The target is a resolvase/invertase-type recombinase catalytic domain-containing protein from Streptomycetaceae.

Target sequence: MNHKTSVAYGYMRVFCDVTSQQVLAMEARIHRFAQVERLQLVSIYNEFVNGDQSVFNDLVTEVKRASAEVVIVPSLRHFSRNGLLQSLMLSRLEDAAGVEVLTLKEDGADREVPQ

Starting minibinder sequence: MSELQRQLYEIFKKQPKLAYLAHFARTNNPPKRLTKAQLKGLLAHVKKLKDAGKFDAESYKKFESIVKAALAQ

In silico complex, binder last:
Amino acid sequence: MNHKTSVAYGYMRVFCDVTSQQVLAMEARIHRFAQVERLQLVSIYNEFVNGDQSVFNDLVTEVKRASAEVVIVPSLRHFSRNGLLQSLMLSRLEDAAGVEVLTLKEDGADREVPQ
Amino acid sequence: MSELQRQLYEIFKKQPKLAYLAHFARTNNPPKRLTKAQLKGLLAHVKKLKDAGKFDAESYKKFESIVKAALAQ
Repeated sequence: MNHKTSVAYGYMRVFCDVTSQQVLAMEARIHRFAQVERLQLVSIYNEFVNGDQSVFNDLVTEVKRASAEVVIVPSLRHFSRNGLLQSLMLSRLEDAAGVEVLTLKEDGADREVPQ
Repeated sequence: MSELQRQLYEIFKKQPKLAYLAHFARTNNPPKRLTKAQLKGLLAHVKKLKDAGKFDAESYKKFESIVKAALAQ
């Protein structure tokens, strides 16, 4: 009997001042991370509005429905630049939805992976 | 691909510097359809691009009409 691959979702913010190549490269990094970690990446949720959480709320609903195991983000700044809000959003995924939040490694610099 | 996604893709593929939007229309959707939050966010984002001169005004009129019709459903 074959093992089911762990189900993962991605989340990233897309700002108006980034280039198309930067966005596509970041999405490719999420796909590559999922491939290396042997995760089944279902979808990447893009939040386009600065300061908005509406798409993040849709993500929380979806990971609960699908019983997803992992959410991949480029870094925790994609949740928020506000440290309190960032921690609350992380808790909503890890504690309330039961997923593990994983971040991408930066170019030679590593930001703290959420506890 | 849904009819909404197809219409968005046709608009976005004509914007060569915004290939990520064409890619989004084809691939980065929830399992079945774009949610209202995703559509509202996309509308606000593309409006900012148009206001900044980074999205063709005629294409924006078509884009806005399609998205607003979808949001009314």

All structures and binding effects described here were computed, not measured.

The first mutant made the binder substitutions Tyr20→Phe/Asn28→Tyr. Tyr20, in helix 2, lay against target Val14, Ser20, Val23 and Leu24, while loop residue Asn28 grazed target Ser43 and Ile44. The pair came out far behind the starting sequence in the prediction. No reliable binding mode emerged, so the lost hydroxyl and the bulkier loop both remained possible causes.

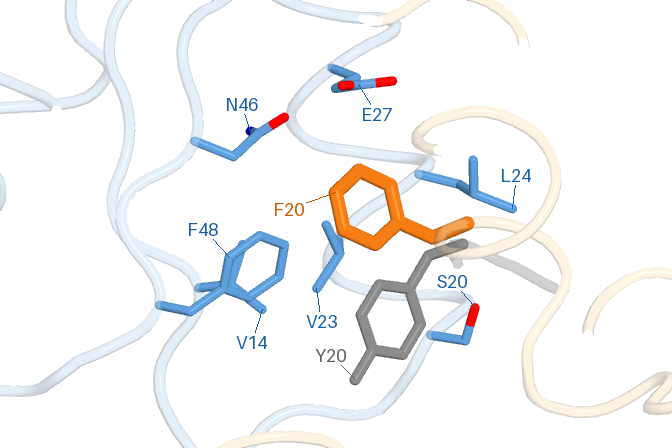
Tyr20→Phe near target Val14, Ser20, Val23 and Leu24, with the old side chain gray, the new one orange and target residues blue. These views use one predicted model apiece and draw its polar contacts as dashes; the text counts only contacts that most of the models share.

Phe24→Gln/Ala37→Tyr changed a helix 2 ring resting on target Asn46 and Phe48 and a helix 3 methyl against target Ser54. It was predicted to be strongly deleterious. The binder could not be placed confidently, perhaps through lost aromatic packing or crowding at position 37.

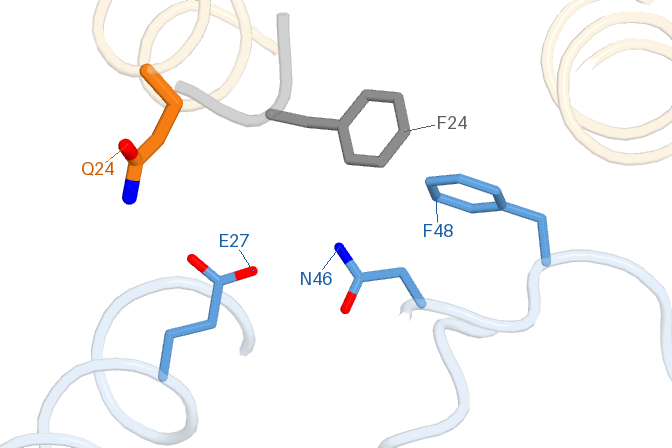
Phe24→Gln, overlaid on the parent's pose, near target Asn46 and Phe48.

In Gly41→Tyr/Ala44→Met, both original helix 3 residues brushed target Val49, and Gly41 also target Phe48. This mutant was predicted to destabilize the complex greatly. Its placement was uncertain; small residues may be what lets this helix approach the target loop.

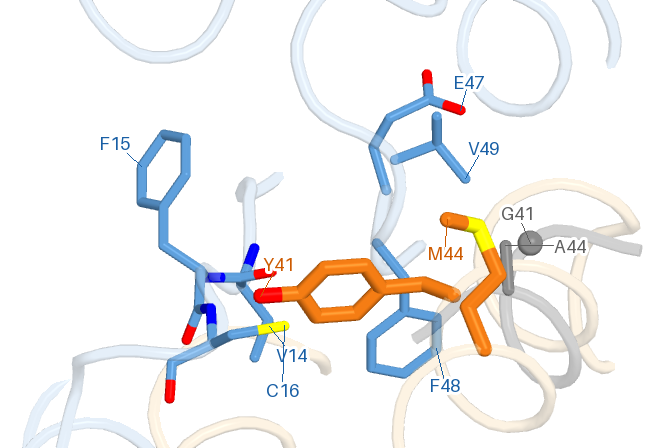
Gly41→Tyr/Ala44→Met, overlaid on the parent's pose, near target Phe48 and Val49.

Thr35→Arg/Ala37→His replaced a loop threonine hydrogen-bonded to target Asp58 and the alanine beside target Ser54. It came out behind in the prediction. His37 kept that packing and took over the bond to Asp58, but Arg35 found no steady partner, and binder Arg33 now lay near target Arg65. Charge repulsion and the loss of threonine's fit may have outweighed the new bond.

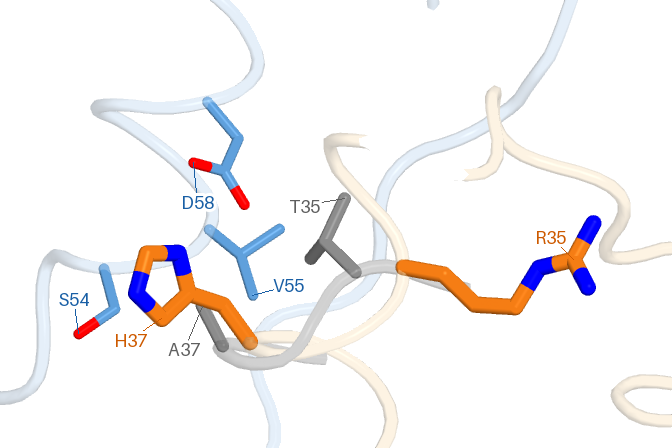
Thr35→Arg/Ala37→His beside target Ser54, Val55 and Asp58.

Asn29→Gln/Lys48→Tyr altered a loop residue with no lasting target contact and a helix 3 lysine lying on target Cys16. The prediction put it far behind. With no dependable pose, contacts could not explain why.

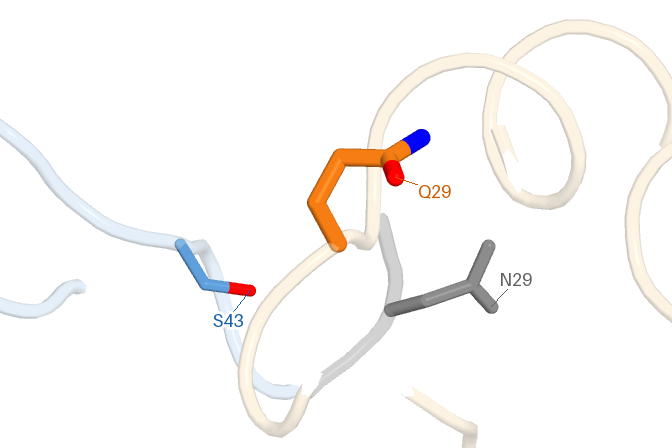
Asn29→Gln near target Ser43.

Lys17→Asp/Gln38→Thr involved a loop lysine that skimmed target Ser20 and a helix 3 glutamine packed against target Val55. It was predicted to be beneficial and became the parent sequence. Asp17 still only skimmed its neighbor, and Thr38 lightly touched target Phe48 and Val55. Elsewhere, binder Arg33 gained hydrogen bonds to target Asn46 and the Ile44 backbone, and binder Ala37 reached target Val55, although binder Leu21 lost its packing against Phe48. The shorter threonine may have let neighboring residues settle closer, but neither substitution was tested alone.

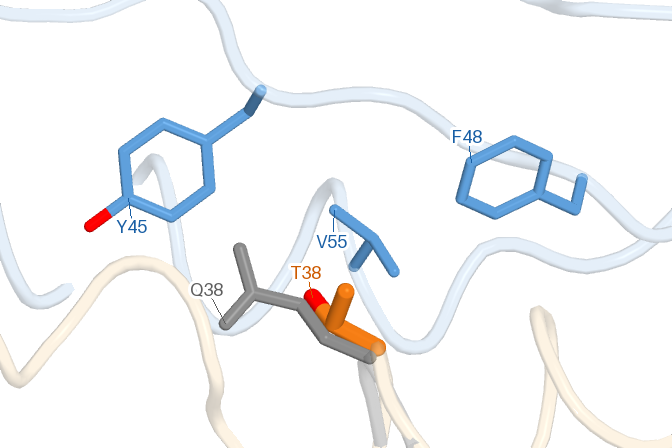
Gln38→Thr among target Tyr45, Phe48 and Val55.

In the binder loop, Pro30→Ile/Thr35→Asp replaced a proline grazing target Val42 and Ser43 and the threonine bonded to target Asp58. Severe destabilization was predicted. No clear pose formed, possibly because two aspartates repelled each other or the loop lost proline's rigidity.

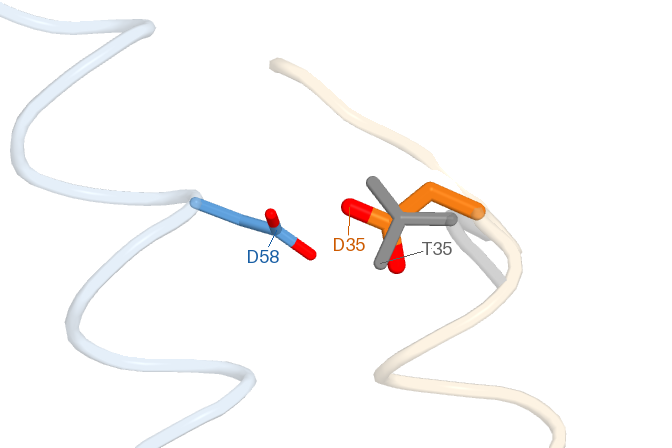
Thr35→Asp, overlaid on the parent's pose, beside target Asp58.

Tyr20→Leu/Gly41→Tyr exchanged the ring covering target Val14, Val23 and Leu24 and the glycine near target Phe48 and Val49. It fell far behind the parent sequence in the prediction. The binding mode was unresolved; leucine may cover that nonpolar patch poorly, or tyrosine may not fit at position 41.

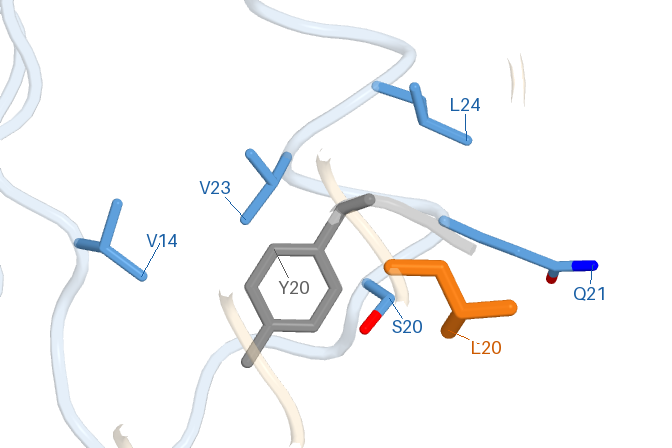
Tyr20→Leu near target Val14, Ser20, Val23 and Leu24.

Next came His23→Arg/His45→Val. His23, in helix 2, touched target Leu24 and hydrogen-bonded to target Glu27, while His45, in helix 3, met target Val14, Cys16 and Phe48. The substitutions were predicted to be highly deleterious. No trustworthy pose resulted. Valine might lack histidine's reach and favors helices less, though arginine could also have been responsible.

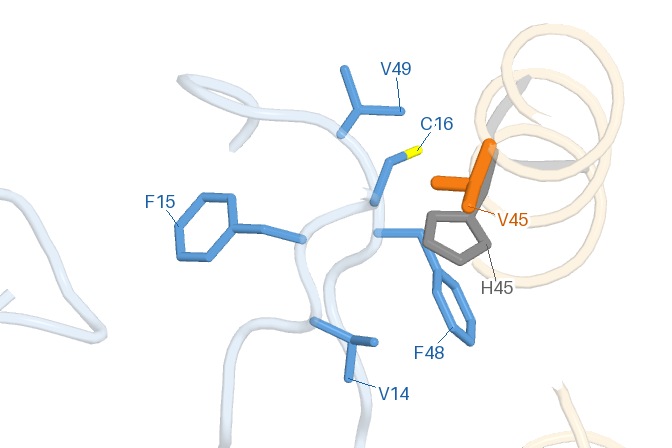
His45→Val, overlaid on the parent's pose, near target Val14, Cys16 and Phe48.

Ala19→Glu/His23→Tyr changed two helix 2 residues: an alanine with a backbone hydrogen bond to target Ser20, and the histidine at target Leu24 and Glu27. Predicted to stabilize the complex, this mutant became the parent sequence. Glu19 kept the backbone bond and added a side-chain bond to the same serine. Tyr23 packed against both of histidine's partners but lacked its hydrogen bond. The added bond or the broader ring apparently outweighed losses in helix 3, where binder His45 left target Val14 and Cys16, and binder Lys48 also left Cys16.

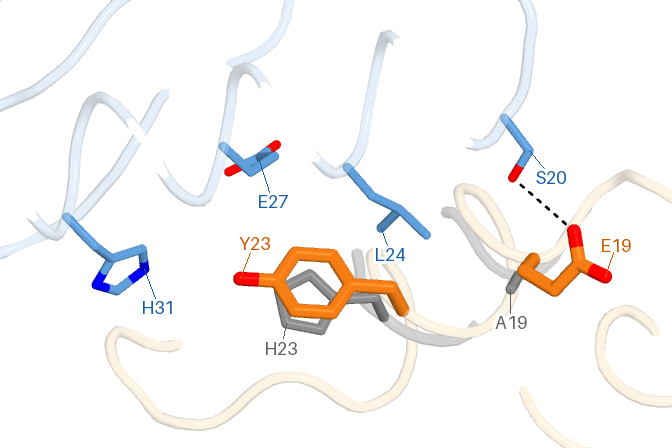
Ala19→Glu/His23→Tyr beside target Ser20, Leu24, Glu27 and His31.

Thr38→Trp/Gly41→Phe enlarged two residues in glancing contact with target Phe48 and its surroundings. The prediction was strongly deleterious. The binder had no well-defined position, plausibly because the large rings held helix 3 away from the target.

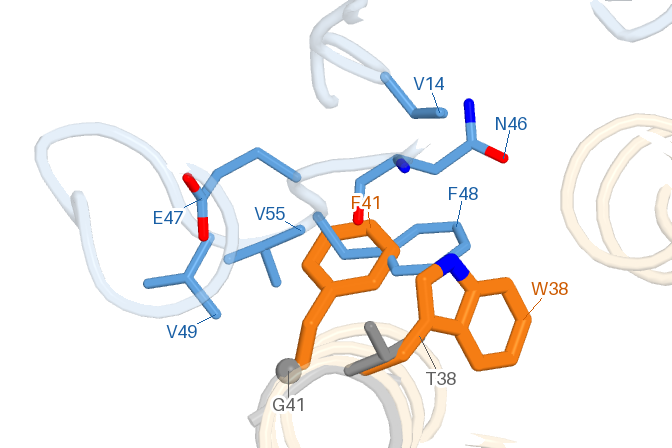
Thr38→Trp/Gly41→Phe, overlaid on the parent's pose, near target Asn46, Phe48, Val49 and Val55.

Leu21→Phe/Ala37→Leu replaced a helix 2 leucine just reaching target Phe48 and the alanine nestled against target Ser54 and Val55. It came out far behind in the prediction. No convincing pose was found, and extra bulk at either site could have disrupted the fit.

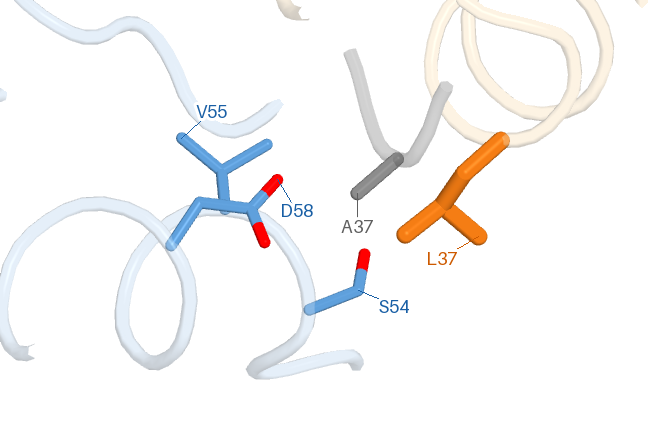
Ala37→Leu beside target Ser54, Val55 and Asp58.

Tyr23→Thr/Arg33→Phe altered the ring on target Leu24 and Glu27 and a loop arginine that now formed a salt bridge with target Glu62, near target Arg65. It was predicted to destabilize the complex. Thr23 retained only Leu24, and Phe33 lay against target Tyr45. Binder His45 and Lys48 recovered their earlier contacts, while binder Pro30 lost its packing against target Ser43. These gains probably did not repay the lost salt bridge and packing.

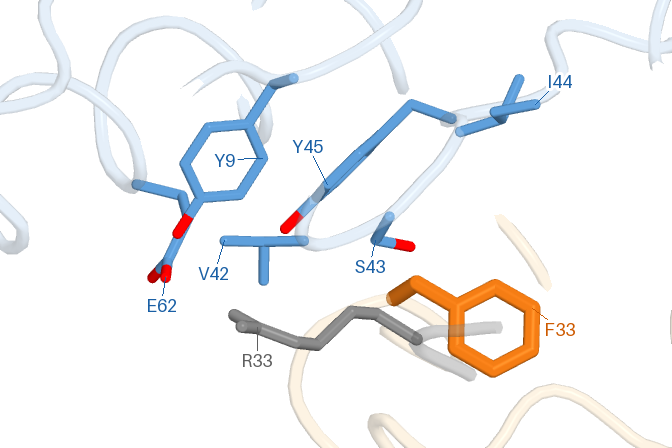
Arg33→Phe near target Tyr45 and Glu62.

Tyr20→Leu/His45→Leu replaced the rings lying on the target's Val14, Val23 and Leu24 patch and on its Phe48. A large destabilization was predicted. The pose was again uncertain, suggesting that hydrophobicity alone could not replace a flat ring at one or both sites.

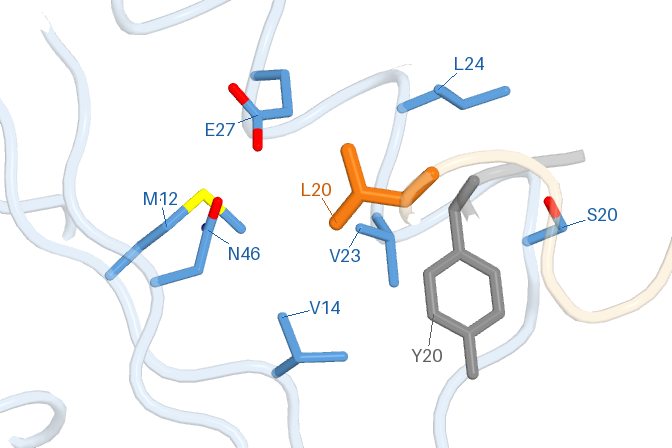
Tyr20→Leu, overlaid on the parent's pose, near target Val14, Val23 and Leu24.

In Asp17→Thr/His45→Gln, the aspartate had grazed target Ser20 and the histidine had rested on target Phe48. This mutant landed far behind in the prediction, without a reliable pose. Every replacement of His45 had fared similarly, hinting that its ring mattered, although each came with a second substitution.

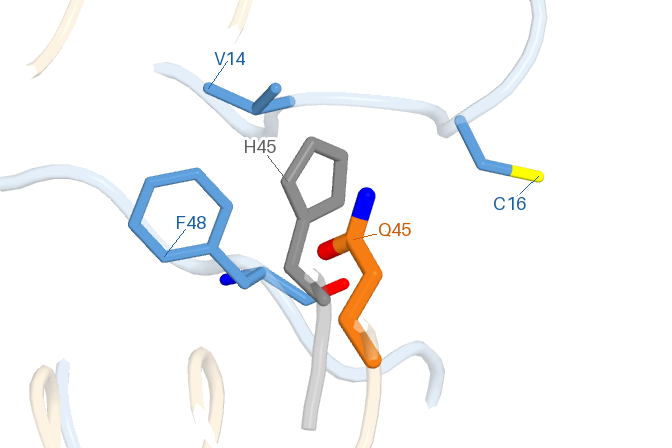
His45→Gln near target Val14, Cys16 and Phe48.

Lys32→Ala/Thr38→Gln removed a loop lysine that formed a salt bridge with target Glu27 and a hydrogen bond with target Asn46. It also restored glutamine where threonine had brushed target Asn46, Phe48 and Val55. The combination was predicted to be deleterious. Ala32 made no steady contact, and Gln38 packed against Val55 again. Binder Leu21 and Lys48 regained target Phe48 and Cys16, respectively, and binder Tyr23 hydrogen-bonded to target His31. Losing lysine's polar interactions was a likely cost, though the reversion may have contributed.

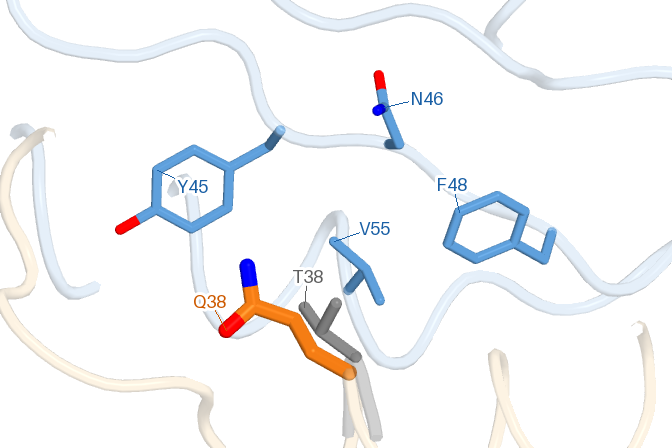
Thr38→Gln among target Tyr45, Asn46, Phe48 and Val55.

The best design carried Lys17→Asp/Ala19→Glu/His23→Tyr/Gln38→Thr and came out far ahead of the start in the prediction, with a confidently modelled interface.

Final sequence: MSELQRQLYEIFKKQPDLEYLAYFARTNNPPKRLTKATLKGLLAHVKKLKDAGKFDAESYKKFESIVKAALAQ

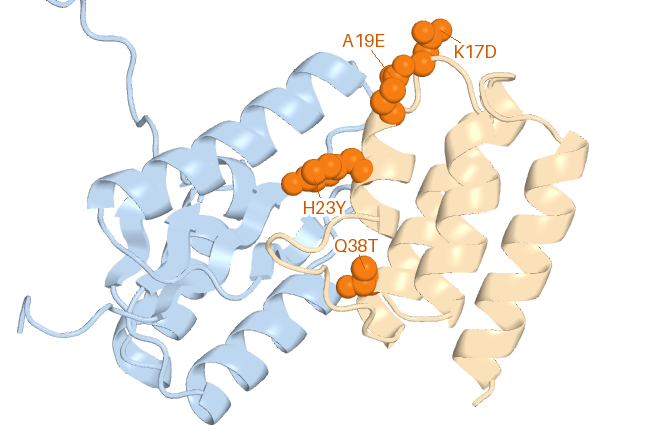
The final complex, with the target pale blue, the binder pale orange and side chains that differ from the start as orange spheres.

For this target, the predictions favored rings on the binder helices: Tyr20 on target Val14, Val23 and Leu24, Tyr23 on target Leu24 and Glu27, and Phe24 and His45, joined by the aliphatic Leu42, around target Phe48. They also favored matched polar partners, with binder Glu19 and Thr35 hydrogen-bonding to target Ser20 and Asp58, and binder Lys32 and Arg33 pairing with target Glu27 and Glu62. Binder Pro30 and Pro31 lay along the target around Ser43.

The predictions preferred small residues at binder positions 37, 38 and 41, and went against mutants that added bulk there, replaced Tyr20, Phe24 or His45, put a charge at 35, or removed the loop's salt bridges. Because substitutions always came in pairs, each single-position preference remained an inference.